The target is an HNH domain-containing protein from Salinivirgaceae, possibly a single domain of the full protein. Its binding site spans several strands and the loops around them, mixing hydrophobic side chains with histidines and charged residues.

Target sequence: MNNFKCPKCDAYLNICDQIVLAAENEIGQHGLILLHQELGNYTVDFHEKFNVTQGEKLKLYCPACHKNLTSHKTDELAHIVMEDEDGTPFEIHFSKTKGEEATYKIEGKSVEYYGISHPKYLNFFNLSAIK

Starting antibody Fv: VH: QVQLQQSGAELVKPGASVKLSCKASGYDDTDSFFYWVKQRPGQGLEWIGEINFENGKTNFNEKFKSKATLTVDKSSSTAYMQLSSLTSEDSAVYYCTRGFHFAYWGQGTLVTVSA VL: DIQMTQSPASLSVSVGETVTITCRASENIFFGVAWYQQKQGKSPQLLVYAAQNLRDGVPSRFSGSGSGTQYSLKINSLQSEDFGSYYCQHYLFTQLTFGGGTKLEIK

Folding the sequences together gives this model.
Amino acid sequence: MNNFKCPKCDAYLNICDQIVLAAENEIGQHGLILLHQELGNYTVDFHEKFNVTQGEKLKLYCPACHKNLTSHKTDELAHIVMEDEDGTPFEIHFSKTKGEEATYKIEGKSVEYYGISHPKYLNFFNLSAIK
Amino acid sequence: QVQLQQSGAELVKPGASVKLSCKASGYDDTDSFFYWVKQRPGQGLEWIGEINFENGKTNFNEKFKSKATLTVDKSSSTAYMQLSSLTSEDSAVYYCTRGFHFAYWGQGTLVTVSA
Amino acid sequence: DIQMTQSPASLSVSVGETVTITCRASENIFFGVAWYQQKQGKSPQLLVYAAQNLRDGVPSRFSGSGSGTQYSLKINSLQSEDFGSYYCQHYLFTQLTFGGGTKLEIK
Repeated sequence: MNNFKCPKCDAYLNICDQIVLAAENEIGQHGLILLHQELGNYTVDFHEKFNVTQGEKLKLYCPACHKNLTSHKTDELAHIVMEDEDGTPFEIHFSKTKGEEATYKIEGKSVEYYGISHPKYLNFFNLSAIK
Repeated sequence: QVQLQQSGAELVKPGASVKLSCKASGYDDTDSFFYWVKQRPGQGLEWIGEINFENGKTNFNEKFKSKATLTVDKSSSTAYMQLSSLTSEDSAVYYCTRGFHFAYWGQGTLVTVSA
Repeated sequence: DIQMTQSPASLSVSVGETVTITCRASENIFFGVAWYQQKQGKSPQLLVYAAQNLRDGVPSRFSGSGSGTQYSLKINSLQSEDFGSYYCQHYLFTQLTFGGGTKLEIK
């Protein structure tokens, strides 16, 4: 079972079998979003009154320290830490945009990518899309 | 880290208004909001409302919509709350907070409404 | 508006006892619950976020649990420094509501 952590305060982001983040939508509503813990699974849960439309870019925060989770690679991505069962840490960068399926798992120079939109941000990780 | 310094205690008469301030200092990469909370002596906490300091948009607990006015001065990182038409029910400690689930709290400002 | 009903309103307990405080929401709030501790004369302090996650520095004798409309804060083996008031709060969307509070007093 993988653990997910805030890169700034090390708080665990796991809740049951999901990842919990604090979010702000474009109209200024605050809410929690619950992400699927399996990389490449873009199922998301949130309260029906927290309106998120397709294509909307969310602001994402740690639910513990409430610091901004924007990736240092680009403002389009969020950044969290994943630890595998052996305690090996990985950087997880993923799109903050609803419906944009792009996720990057990083260990040192090694990058795995997920989602149909993954080519969009490869240049921020010193990688080129393979033709 | 974020520090919130609130203005000093206020002694005011019924029917008057008072304006409280909350100045943020230190590194602050949390959300864009200041939040305000009321606590009457010996009683619980009540959320009053919030203001986005980037664009001035507000959101209120319905109970306080006509009582409180929120403003910000972005250049000084200071949020303000004005309470109008004061009654004894408005005597309380008022807190400002930062962070979506109130991670950072000011020290509180005591408002006493007395004839 | 989402209502938060917190119980009990007060407890008189001894050091070493186990305490459970409950909070019920009028609708599903999807783990959007925080728990706060307020010691007399002090500002409230966040203990638990997202229903079950402890803030850094909070002793492991504290735990949060629940889902849907029912949430609890449990204190195992109560210590003398744990006396004070406890509040739950939902923060799922733009309307925020605190529970009525629980005053925890030494017997």

Residues are numbered sequentially along each chain, not by an antibody scheme. All structures and binding effects here are computed predictions that experiments would have to confirm. Each variant is compared with the reference, the best design so far, beginning with the starting Fv.

Light-chain Tyr49Glu ranks far worse. This framework tyrosine rests against target Pro63 and Ala64, and with glutamate the complex can no longer be modelled reliably. A charge is probably a poor substitute for a ring on this nonpolar patch.

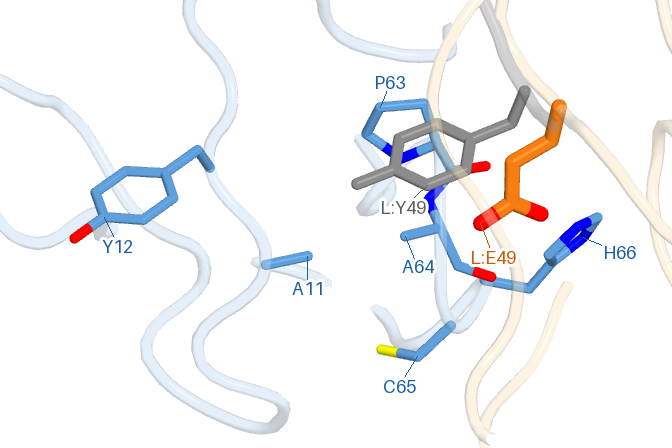
Light-chain Tyr49Glu near target Pro63 and Ala64, with the old side chain gray, the new one orange and target residues blue. Here and below, any dashes link polar atoms that lie close in one sampled model; the description keeps to bonds found in a majority of the models.

Light-chain Asn53Leu ranks better and becomes the reference. In CDR-L2, asparagine hydrogen-bonds to the backbone of target Tyr12 and Asn14, whereas leucine lies against target Leu13 and Ile15. Covering hydrophobic surface appears to be worth more here than polar bonds that water could also supply.

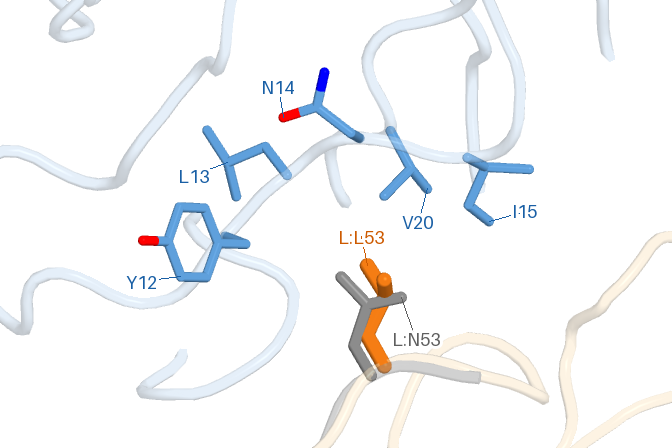
Light-chain Asn53Leu beside target Tyr12, Leu13, Asn14 and Ile15.

Heavy-chain Tyr104Asn/light-chain Gly32Lys ranks far worse. The CDR-H3 tyrosine hydrogen-bonds to the backbone of target Cys65, and the CDR-L1 glycine just grazes target Leu32. The variant has no dependable binding geometry. A long, charged lysine may not fit where glycine sits, but the lost tyrosine could also be responsible.

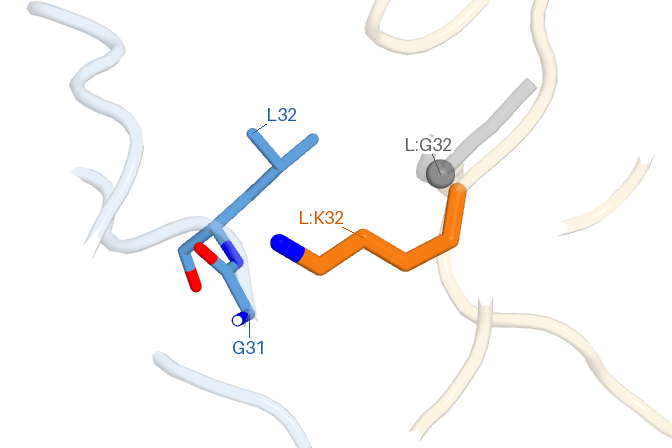
Light-chain Gly32Lys, laid onto the reference pose, beside target Gly31 and Leu32.

Heavy-chain Tyr35Leu/light-chain Tyr49Ile ranks about the same, so the reference stays. Leucine in CDR-H1 gives up a hydrogen bond to target His30 and finds no lasting contact. Isoleucine loses the bond that light-chain Tyr49 makes in this reference to the target Tyr12 backbone, but still covers target Pro63 and Ala64. Set beside the glutamate result, this suggests that nonpolar contact matters more there than the ring itself.

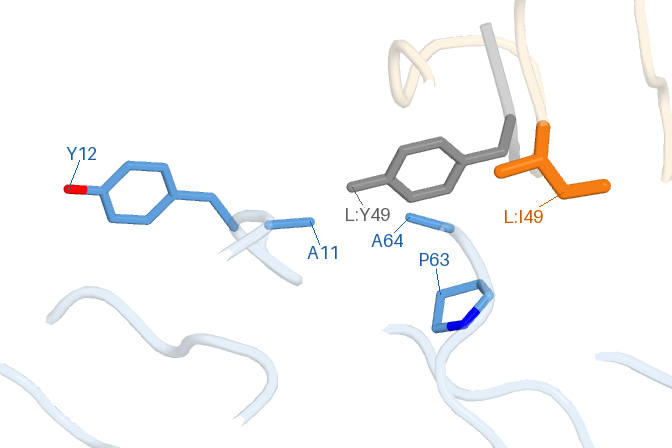
Light-chain Tyr49Ile near target Tyr12, Pro63 and Ala64.

With light-chain Gly32Leu/Tyr91Trp, the design ranks worse. Leucine gains contact with target Gly31 and Leu32, but tryptophan in CDR-L3 loses the tyrosine's hold on target Leu32 and only brushes target His30. Heavy-chain His101 also loses its bond to the target Pro63 backbone. Enlarging both residues may crowd the strand and shift the fit.

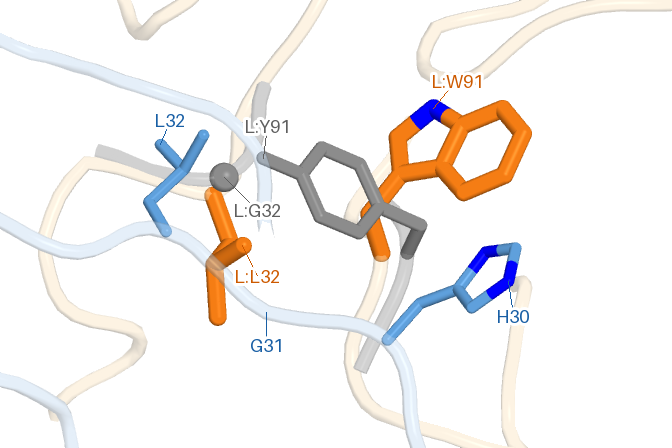
Light-chain Gly32Leu/Tyr91Trp beside target His30, Gly31 and Leu32.

Light-chain Leu92Val/Phe93Tyr ranks better, and both CDR-L3 swaps are carried forward. Valine keeps leucine's contact with target His47 and adds a backbone-to-backbone hydrogen bond with target Leu32. Tyrosine, like phenylalanine, lies against target His47, Lys49 and Phe50, while the backbone pairing with target His30 now comes from light-chain Thr94. Heavy-chain Asn52 also gains a bond to target Glu24. Valine favors extended backbones and may help the loop align with the target strand, though neither swap is tested alone.

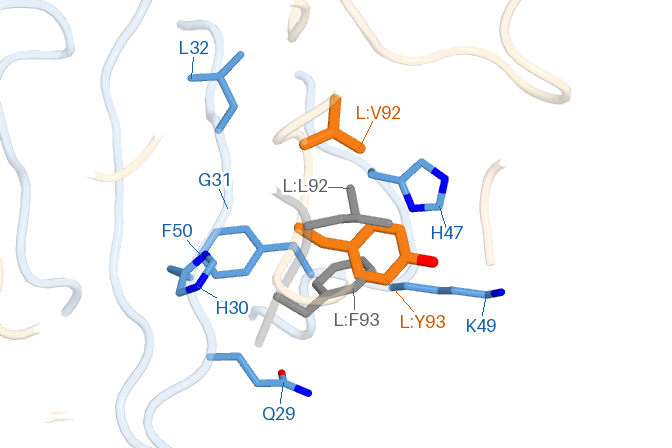
Light-chain Leu92Val/Phe93Tyr with target His30, Leu32, His47, Lys49 and Phe50.

Light-chain Thr94Asn ranks worse. Threonine touches target His30 and bonds to its backbone through both main chain and side chain. Asparagine reaches the backbone of target Gly28 and His30 but loses the main-chain pairing and the close fit. Branched threonine likely holds the strand-like shape better.

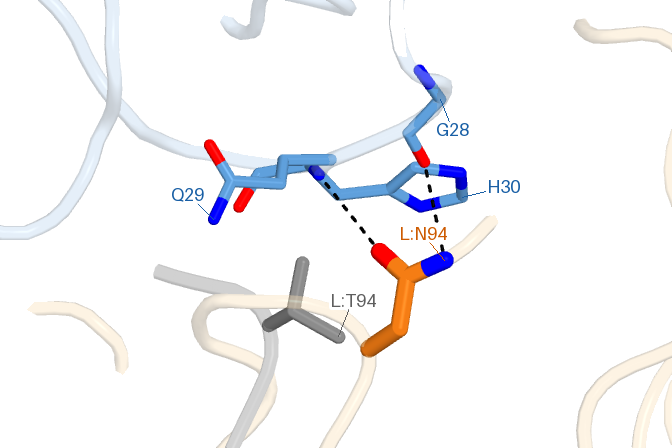
Light-chain Thr94Asn beside target Gly28, Gln29 and His30.

Light-chain Val92Met/Tyr93Val also ranks worse. Methionine keeps the backbone bond and extends its contact to target Leu32 and Phe46, and valine still reaches target His47, Lys49 and Phe50. Nearby, however, light-chain Phe30 loses target Phe46 and His47. Methionine may displace that neighbor, or valine may cover less surface than the ring.

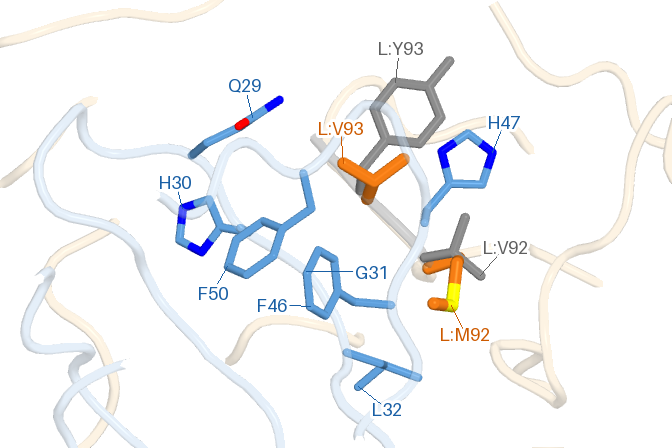
Light-chain Val92Met/Tyr93Val with target Leu32, Phe46, His47 and Phe50.

For light-chain Glu27Ala/Tyr93Ser, the ranking is worse. Alanine in CDR-L1 removes an unfavorable pairing of negative charges with target Glu48, but also a hydrogen bond to target His47. Serine only skims target His30 and Lys49, giving up the ring's broad contact. Either loss could outweigh the relief of repulsion.

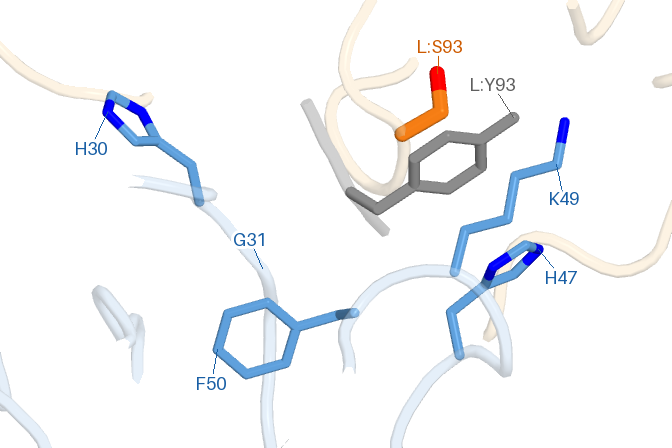
Light-chain Tyr93Ser near target His30, His47, Lys49 and Phe50.

Heavy-chain Asp28Ser/light-chain Ala51Leu leaves the ranking about the same and is not kept. Serine in CDR-H1 hydrogen-bonds to target Lys67, which aspartate only approaches. In CDR-L2, leucine makes as little contact with target Ile15 as alanine does. A new bond to a flexible lysine may be worth little.

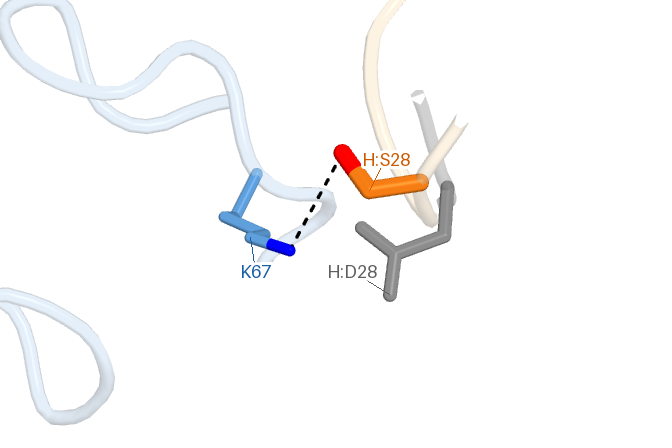
Heavy-chain Asp28Ser beside target Lys67.

Heavy-chain Lys57Tyr/light-chain Phe30Leu ranks better and takes over as the reference. In CDR-H2, lysine's bond to the backbone of target Ile27 gives way to a ring lying against target Gly28, where the absence of a side chain leaves room for a flat partner. In CDR-L1, leucine keeps target Phe46 but releases target Asp45 and His47. Elsewhere, heavy-chain Tyr27 meets target His66, and the heavy-chain Asp28 backbone bonds to target Lys67. The gain cannot be assigned to either swap alone.

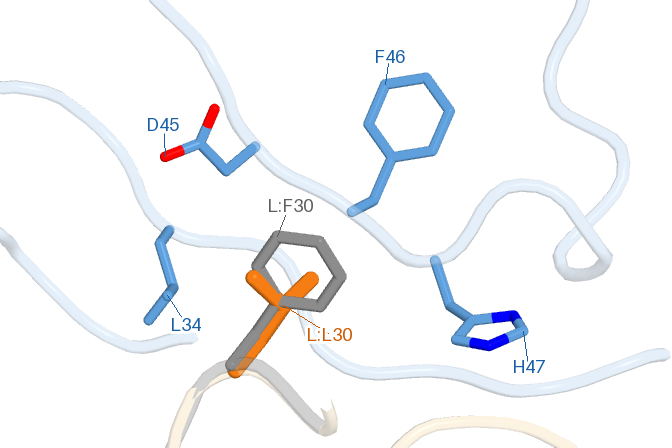
Light-chain Phe30Leu near target Asp45, Phe46 and His47.

Heavy-chain Ser32Thr/Ala103Asp ranks level with the reference, which is retained. Threonine in CDR-H1 adds a faint touch on target Tyr61 to serine's slight contact with target Glu24. Aspartate in CDR-H3 sits against target His66, as alanine does. Heavy-chain Asp29 trades its salt bridge with target Lys8 for one with target Lys67, so the contacts mostly rearrange.

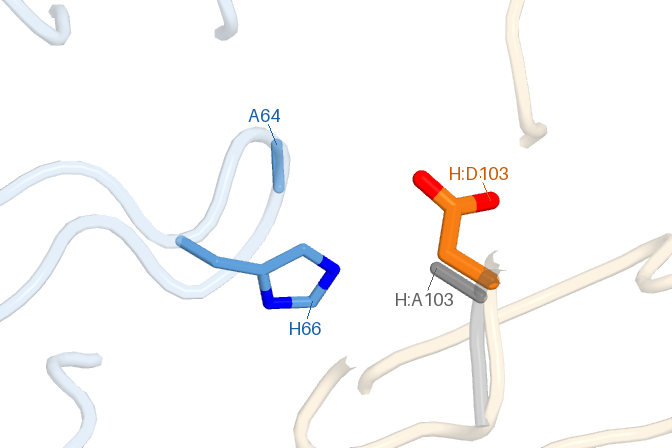
Heavy-chain Ala103Asp near target Ala64 and His66.

Light-chain Phe31Leu makes no real difference to the ranking and is set aside. The CDR-L1 phenylalanine spans target Ile15, Cys16 and Leu34, while leucine keeps only target Ile15. A smaller hydrophobic residue seems sufficient, perhaps helped by a new contact between light-chain Leu96 and target His30.

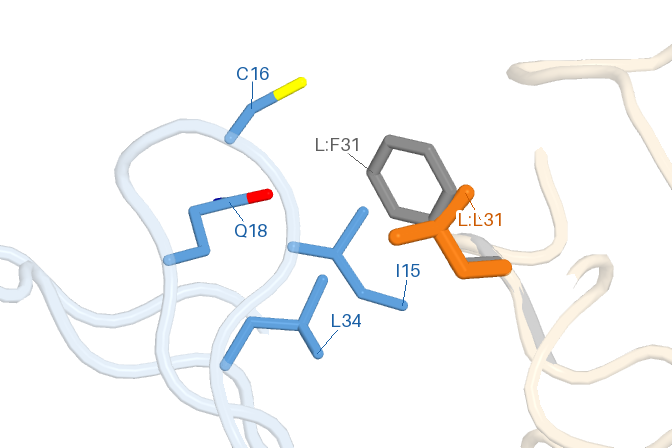
Light-chain Phe31Leu beside target Ile15, Cys16 and Leu34.

Heavy-chain Ser32Thr on its own ranks worse. Threonine again only grazes target Glu24 and Tyr61, while neighboring heavy-chain Tyr27, Asp28 and Thr30 lose contacts with target His66 or Lys67. The extra methyl may disturb CDR-H1. The result also suggests that heavy-chain Ala103Asp offsets this cost in the earlier pair.

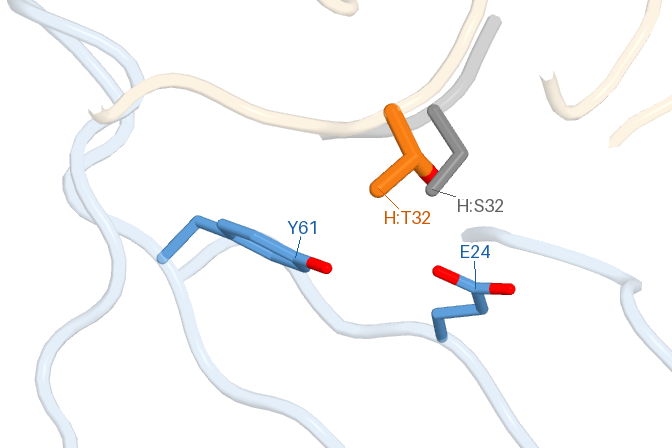
Heavy-chain Ser32Thr near target Glu24 and Tyr61.

Heavy-chain Phe33Gly/Tyr57Gln ranks worse. The CDR-H1 phenylalanine lies against target Glu24 and His30, but glycine scarcely reaches the histidine. Glutamine only skirts target Ile27 and Gly28, without tyrosine's close fit. Removing both rings probably leaves this region poorly covered.

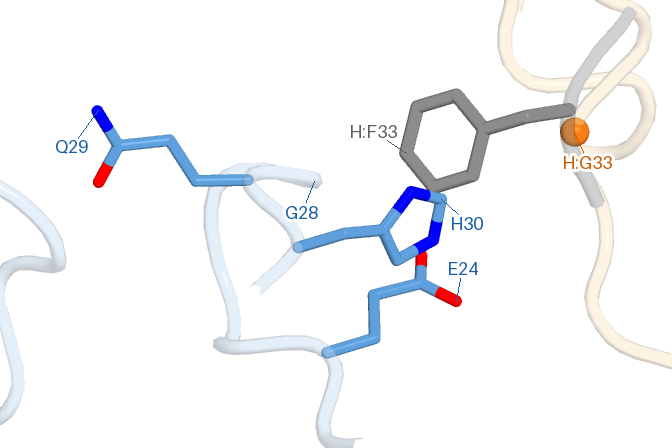
Heavy-chain Phe33Gly near target Glu24 and His30.

Light-chain Tyr93Arg ranks far worse. Arginine still touches target Lys49 and Phe50 and even bonds to the lysine's backbone, but it loses target His47. A positive charge beside lysine, in place of a flat ring, is the likely problem. The same heavy-chain CDR-H1 contacts fall away as with Ser32Thr, so their loss is not specific to that swap.

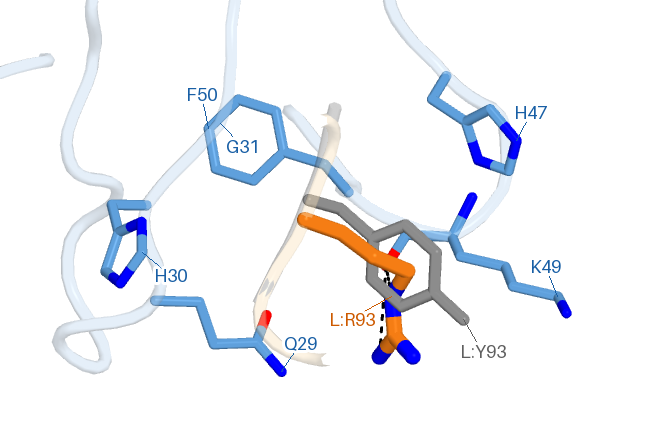
Light-chain Tyr93Arg with target His47, Lys49 and Phe50.

The best design overall combines heavy-chain Lys57Tyr with light-chain Phe30Leu/Asn53Leu/Leu92Val/Phe93Tyr. It ranks far better than the start, and its interface is predicted with confidence.

Final Fv: VH: QVQLQQSGAELVKPGASVKLSCKASGYDDTDSFFYWVKQRPGQGLEWIGEINFENGYTNFNEKFKSKATLTVDKSSSTAYMQLSSLTSEDSAVYYCTRGFHFAYWGQGTLVTVSA VL: DIQMTQSPASLSVSVGETVTITCRASENILFGVAWYQQKQGKSPQLLVYAAQLLRDGVPSRFSGSGSGTQYSLKINSLQSEDFGSYYCQHYVYTQLTFGGGTKLEIK

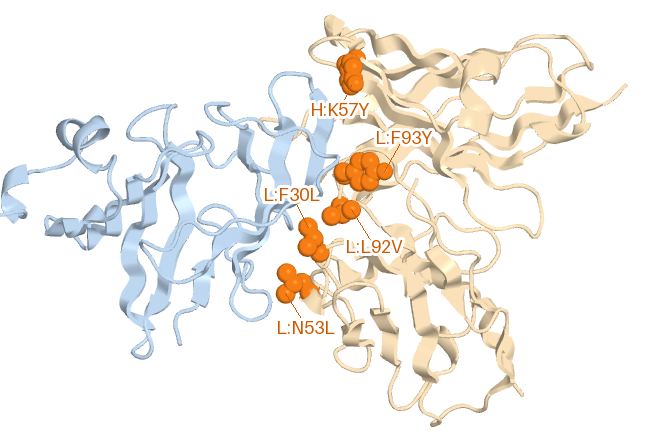
The final complex, with the target pale blue, the binder pale orange and side chains that differ from the start as orange spheres.

Against this target, the predictions favor a CDR-L3 that pairs with the backbone of target His30 and Leu32, using branched Val92 and Thr94, and that presents an aromatic ring at position 93 to target His47, Lys49 and Phe50. They favor nonpolar contact from light-chain position 49 to target Pro63 and Ala64, and from light-chain positions 31 and 53 to target Ile15. On the heavy chain, the preferred design keeps rings at positions 33 and 57 against target His30 and Gly28, and a small serine at 32. Heavy-chain Phe100 and His101 also contact the target, though neither is varied.

The clearest things to avoid are glutamate at light-chain position 49 and arginine at light-chain position 93. Added bulk at light-chain positions 32 and 91 also looks unfavorable, on evidence from paired swaps only. In these models, an extra hydrogen bond rarely makes up for the loss of a close nonpolar fit.